Mutating a minibinder against a PTS EIIB domain

The target was the PTS EIIB type-3 domain-containing protein of Marinithermofilum abyssi: MERGNRFTAMDRPIRAAILCTMGTTSRCLAEKIQTAAGAHGIPLQISAASVAEFEEIAPELDVLLLEPQVRHHQKSFAKTAALYGLPLAVVEPRAFATMNGDRVLQQMLDLLKRDA

The starting design was an 89-residue minibinder: SKEEDKKIKKFLKKFKEDYNYFKKEIEENGGKASKEEVIDMLLIYINEYKIFSEEFKDSKIEESEVFKEMRAGVYKIFEEMIKILLKLL

Modelled complex:
Amino acid sequence: MERGNRFTAMDRPIRAAILCTMGTTSRCLAEKIQTAAGAHGIPLQISAASVAEFEEIAPELDVLLLEPQVRHHQKSFAKTAALYGLPLAVVEPRAFATMNGDRVLQQMLDLLKRDA
Amino acid sequence: SKEEDKKIKKFLKKFKEDYNYFKKEIEENGGKASKEEVIDMLLIYINEYKIFSEEFKDSKIEESEVFKEMRAGVYKIFEEMIKILLKLL
């Protein structure tokens, strides 16, 4: 199975969100990930969303990320995410700290491959 | 303005809540955290403050008592995290 290549030929964009409480840094990171996806020809729609919005947006997503600051929600949200077949992970803290959009994009793509 | 004051107070409240969960995780792990984890989280919190404060950069709000109180609260948390890090060295 060829990793990563299927994502450049998708019929529709990957729908993703970063869950946060205020969105201050997660909005910036989402922009960096969007830029990285564009540079690699990967169709992506990603935004920052509140942890309070999780139940509402989860059915519309292909992959979900948690900012490290709210990782205490991971176990609880993973149960609900599993009902929607929604892969979920905490953004790697170093990648978040350095706003490394390419690394987070790769983390996200790896999640999508694991569940395929 | 009143809206800006609310935003600043909410930022500090959220910032403190996030840090309290991180601190609780360290305590539940017997007071142990890796040096790398503390560094990464400190950088994350510094970036949150930096990005948030840039929204007020060319405004008189940076001189307000509400903003100064928020900054003092954030800097106290930075100091606490540096102390944690120094114990790990």

The site comprised target helix residues T24, T25, R27, C28, R71, H72, P93, R94, F96 and A97, and loop residues T21, M22, E67 to V70 and M99. The binder met it with its first two helices, helix 1 mainly along M22, Q69, R71 and H72, and helix 2 running from R94 past P68 to C28. All structures and binding outcomes here were computed, and none came from an assay. Each variant was made from the best design so far, the incumbent, and compared with it.

The first variant changed L to I at position 43 and I to M at position 51, both in helix 2. L43 had packed on target A97, and I51 on target T24, T25 and C28. The pair was predicted to strengthen binding, and both mutations were kept. The new residues touched the same partners, so any gain presumably came from subtler fit, which the contacts did not explain.

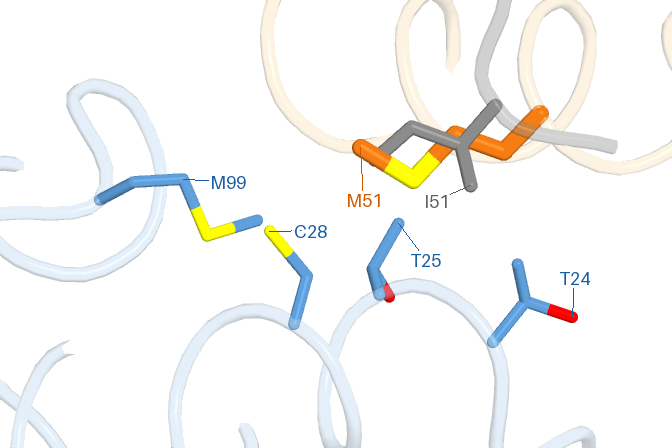
I to M at position 51 by target T24, T25 and C28, with the old side chain gray, the new one orange and target residues blue. In every panel, a dashed line is a polar contact in that particular model; the text follows the consensus of the predictions, so the two can differ.

Next came I to R at position 43 and E to L at position 48. I43 had rested on target A97, while helix 2's E48 hydrogen-bonded to target Q69 near the like-charged E67. Predicted binding weakened greatly. R43 still touched A97, and L48 packed on target T25 and Q69 without the hydrogen bond. Binder N47 also lost its bond to the A97 backbone. These polar links may have been worth more than relief from charge repulsion.

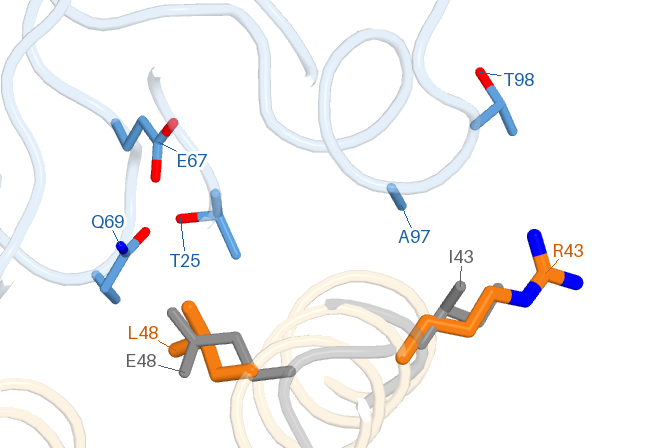
E to L at position 48 and I to R at position 43, near target T25, E67, Q69 and A97.

Another variant combined Y to H at position 21, in helix 1, with E to Y at position 37, in helix 2. Y21 had packed on target H72, and E37 had formed a salt bridge with target R71. This was predicted to strengthen binding, and the variant became the incumbent. H21 stayed on H72, while Y37 hydrogen-bonded to R71 and packed on target P93. Tyrosine plausibly served both neighbors, its hydroxyl suiting arginine and its ring proline, though its contribution was not isolated.

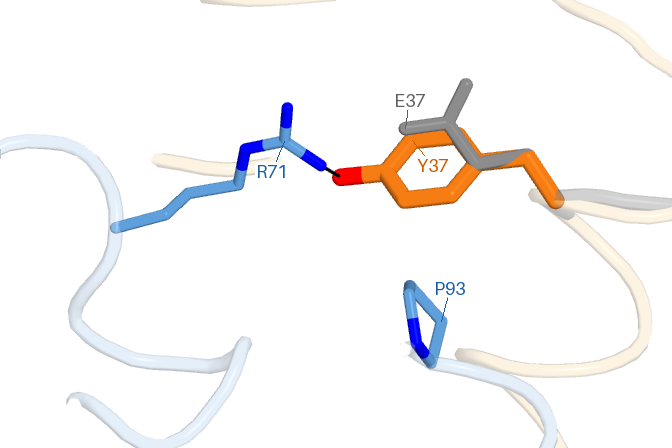
E to Y at position 37, beside target R71 and P93.

K to R at position 14 was paired with E to M at position 48. K14, in helix 1, had packed on target T21 and M22 and bonded to the T21 backbone, and E48 had bonded to target Q69. Weaker binding was predicted. Both replacements kept the packing but lost the hydrogen bonds. Methionine is a poor partner for a glutamine amide, which may have contributed.

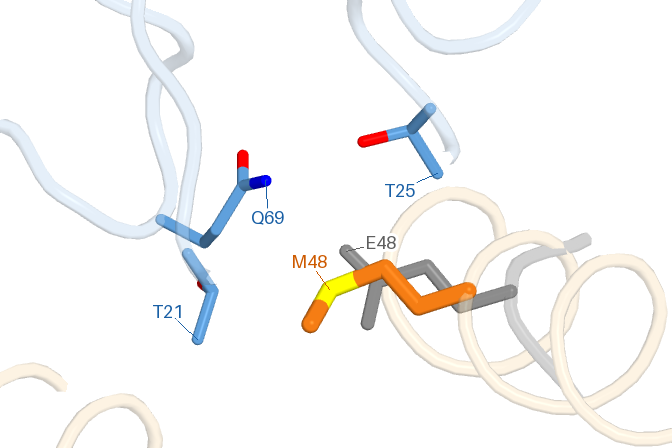
E to M at position 48, among target T21, T25 and Q69.

The next mutations were K to S at position 14 and E to D at position 25, in helix 1. K14 had contacted target T21 and M22, and E25 had made a salt bridge with target R71. Predicted binding was essentially unchanged, so the incumbent stayed. S14 touched only M22, and the shorter D25 hardly reached R71. Neither the lysine's hydrogen bond nor this salt bridge seemed essential, which pointed toward position 48 as the cause of the preceding loss.

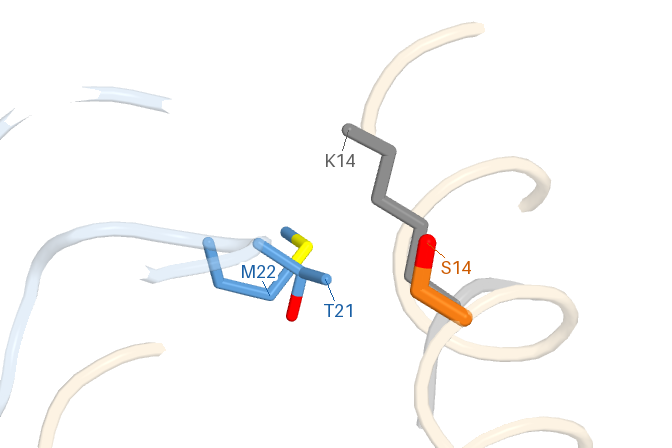
K to S at position 14, next to target T21 and M22.

D to N at position 18 came with K to E at position 60 and E to R at position 62. D18, in helix 1, had bonded to target T21 and packed on Q69, close to the acidic E67. The other two lay in a loop without lasting target contact. The variant was predicted to strengthen binding, and all three mutations were carried forward. N18 kept the bond and the packing, and binder Y45 settled against Q69. A neutral amide probably eased repulsion from E67, although the loop mutations could have contributed indirectly.

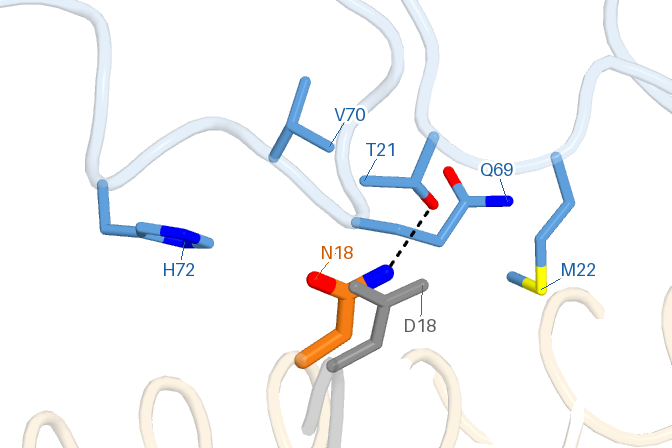
D to N at position 18, among target T21, M22, Q69, V70 and H72.

In helix 2, M to A at position 51 accompanied E to L at position 55. M51 had packed on target T25 and C28, and E55 had grazed target T24 and R27. The prediction showed little change, and neither was kept. A51 only brushed T24 and T25, and L55 had no persistent contact. This end of the interface apparently tolerated less packing.

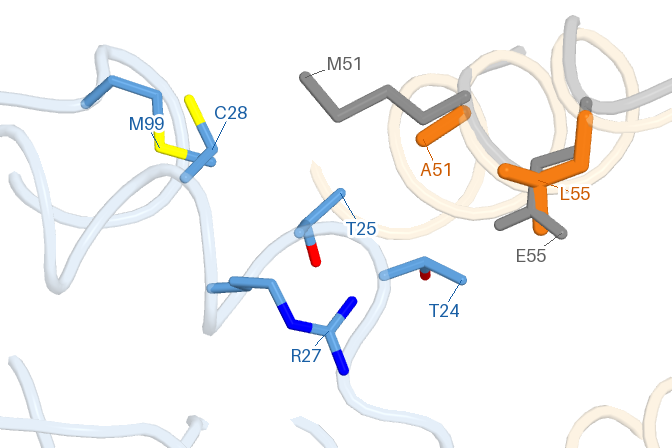
M to A at position 51 and E to L at position 55, near target T24, T25, R27 and C28.

E to V at position 25 was then tried with D to F at position 40. E25 had paired with target R71, while D40, in helix 2, had packed on target P93 and R94 and formed a salt bridge with R94. Together they were predicted to weaken binding. V25 packed on R71, and F40 on P93, R94 and A97, but both salt bridges vanished. Since the bridge at 25 had seemed dispensable, the one at 40 was the likelier loss.

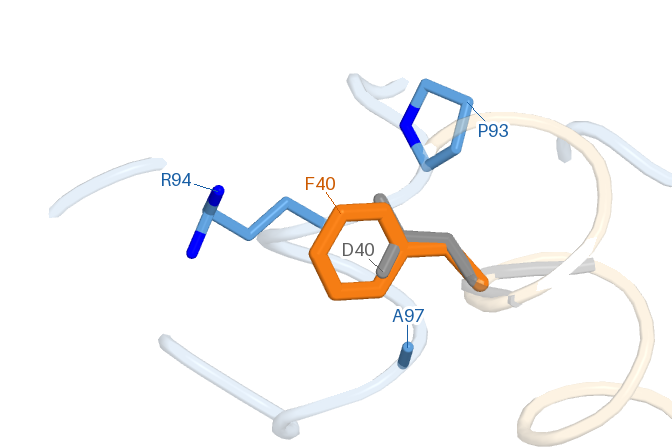
D to F at position 40, against target P93, R94 and A97.

A further variant made E to Q at position 25, N to T at position 47 and F to P at position 52. E25 had paired with target R71, while in helix 2, N47 had bonded to the target A97 backbone and F52 had skimmed target T24. Binding was predicted to weaken. Q25 scarcely met R71, T47 traded the backbone bond for packing on target T25, and P52 made no stable contact. The lost bond could have been responsible, as could proline's tendency to disrupt helices.

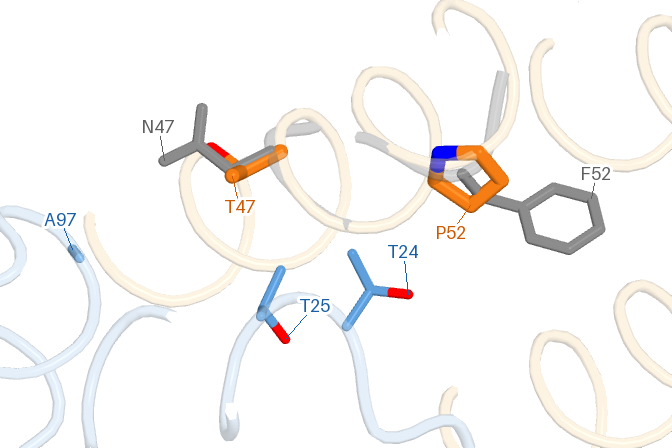
N to T at position 47 and F to P at position 52, with target T24, T25 and A97.

M to T at position 41 was combined with M to L at position 51. M41, in helix 2, had packed on target P68, and M51 on target T25 and C28. The mutations were predicted to weaken binding sharply. T41 lost steady contact, and L51 packed on T24 and T25. Because alanine had been tolerated at 51, uncovering P68 was the likelier cause, though a poorly fitting leucine remained possible.

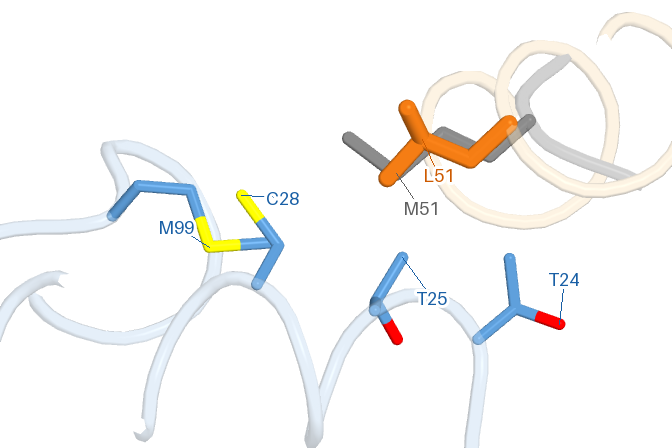
M to L at position 51, near target T24, T25, C28 and M99.

H to N at position 21 came with D to Y at position 40. H21 had lain on target H72, and D40 had paired with target R94. The result was weaker predicted binding. N21 still touched H72, while Y40 packed on target P93, R94 and A97 and hydrogen-bonded to R94. A neutral hydrogen bond may have been a poor substitute for the charge pair, or the ring at 21 may have been missed.

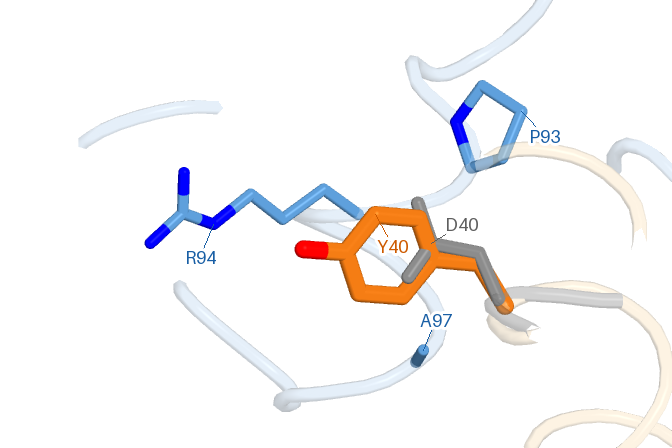
D to Y at position 40, beside target P93, R94 and A97.

F to M at position 15 joined F to L at position 52. F15, in helix 1, had made no sustained target contact, and F52 had only grazed target T24. Predicted binding stayed about level, and the incumbent was retained. Neither new residue engaged the target steadily, consistent with peripheral positions that accepted other hydrophobic side chains.

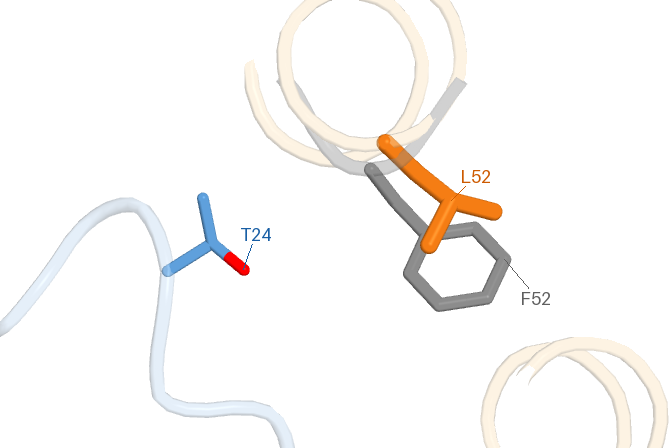
F to L at position 52, near target T24.

The next pair was M to F at position 41 and I to E at position 43, whose old residues had packed on target P68 and A97 respectively. This was predicted to weaken binding. F41 touched target P68, R71 and P93, and E43 added a salt bridge to target R94, but binder Y37 lost its packing on P93. The rigid ring may have crowded the tyrosine, and glutamate may have suited the nonpolar A97 poorly.

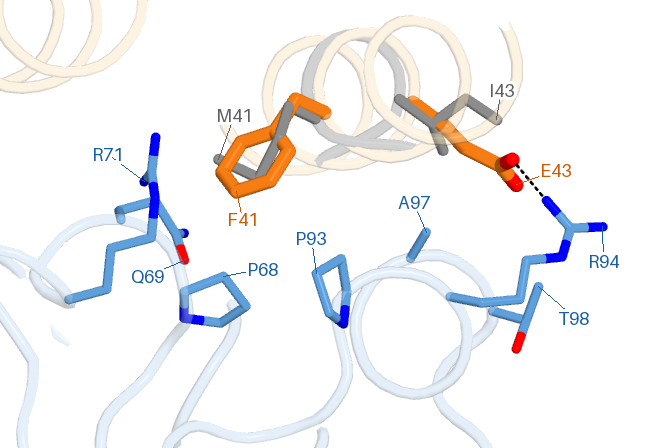
M to F at position 41 and I to E at position 43, with target P68, R71, P93, R94 and A97.

One variant joined N to F at position 18, I to G at position 43 and E to M at position 48. N18 had bonded to target T21, I43 had covered target A97, and E48 had bonded to target Q69. A large loss of binding was predicted. F18 spread over target T21, M22, Q69 and V70, and M48 packed on target T25 and Q69, but both hydrogen bonds disappeared. G43 hardly met A97, and binder I44 lost Q69. The extra packing apparently could not compensate, and glycine may also have loosened the helix.

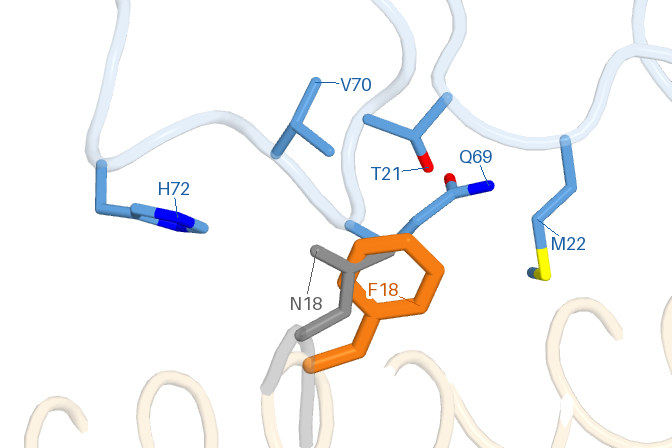
N to F at position 18, among target T21, M22, Q69, V70 and H72.

N to F at position 18 was also tried with F to H at position 11, in helix 1, and E to D at position 36, in helix 2. N18 had bonded to target T21, F11 had packed on target M22, and E36 had brushed target R94. These mutations were predicted to weaken binding. H11 stayed on M22, D36 gained a salt bridge to R94, and F18 packed on T21 and Q69 without a hydrogen bond. Position 18 again seemed to prefer a small polar residue, though histidine might also have suited M22 less well.

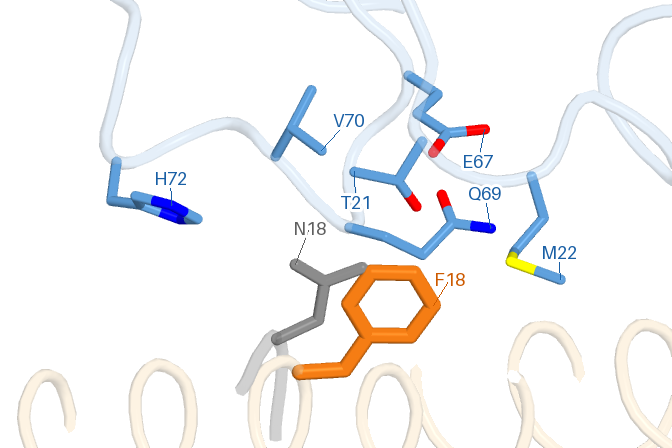
N to F at position 18, with target T21, M22, E67 and Q69.

D to N at position 40 was paired with E to H at position 48. D40 had formed a salt bridge with target R94, and E48 a hydrogen bond with target Q69. The prediction was for weaker binding. N40 packed on target P93, R94 and A97, while H48 made only glancing contacts. Binder E36 took up a bridge to R94, but this apparently did not make up for the lost interactions.

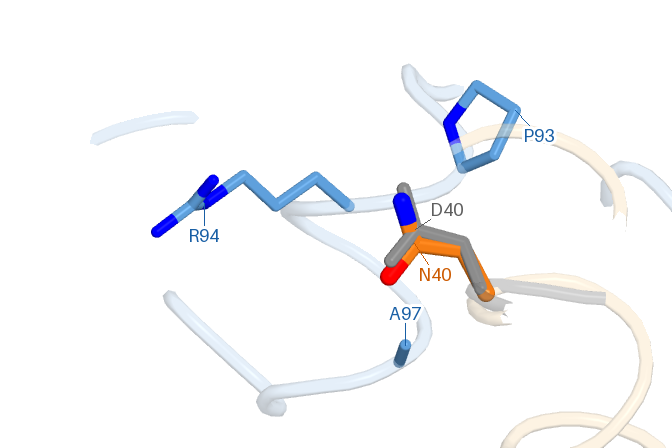
D to N at position 40, against target P93, R94 and A97.

The best design overall carried N18, H21, Y37, I43, M51, E60 and R62. It was predicted to bind far more strongly than the start, through a confidently modelled interface: SKEEDKKIKKFLKKFKENYNHFKKEIEENGGKASKEYVIDMLIIYINEYKMFSEEFKDSEIRESEVFKEMRAGVYKIFEEMIKILLKLL

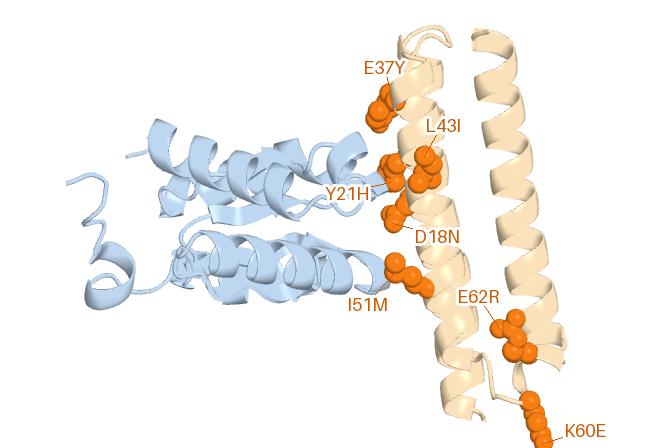
The whole final complex, with the target pale blue, the binder pale orange and side chains that differ from the start as orange spheres.

Because mutations always came in groups, the lessons for single positions remained inferences. The predictions favored a hydrophobic center on helix 2, with a flexible M41 on target P68, I43 on target A97, and the never-mutated I44 against target P68, Q69, P93, F96 and A97. Around it they favored specific polar partners: a neutral amide at 18 for target T21, tyrosine at 37 for R71 and P93, aspartate at 40 for R94, asparagine at 47 for the A97 backbone, and glutamate at 48 for Q69, despite nearby E67. Binder positions 14, 15, 25, 51, 52 and 55 each tolerated some change. The predictions disfavored trading the polar partners at 18, 40 and 48 for hydrophobic bulk, putting threonine or phenylalanine at 41 or a charge at 43, and placing glycine or proline in helix 2.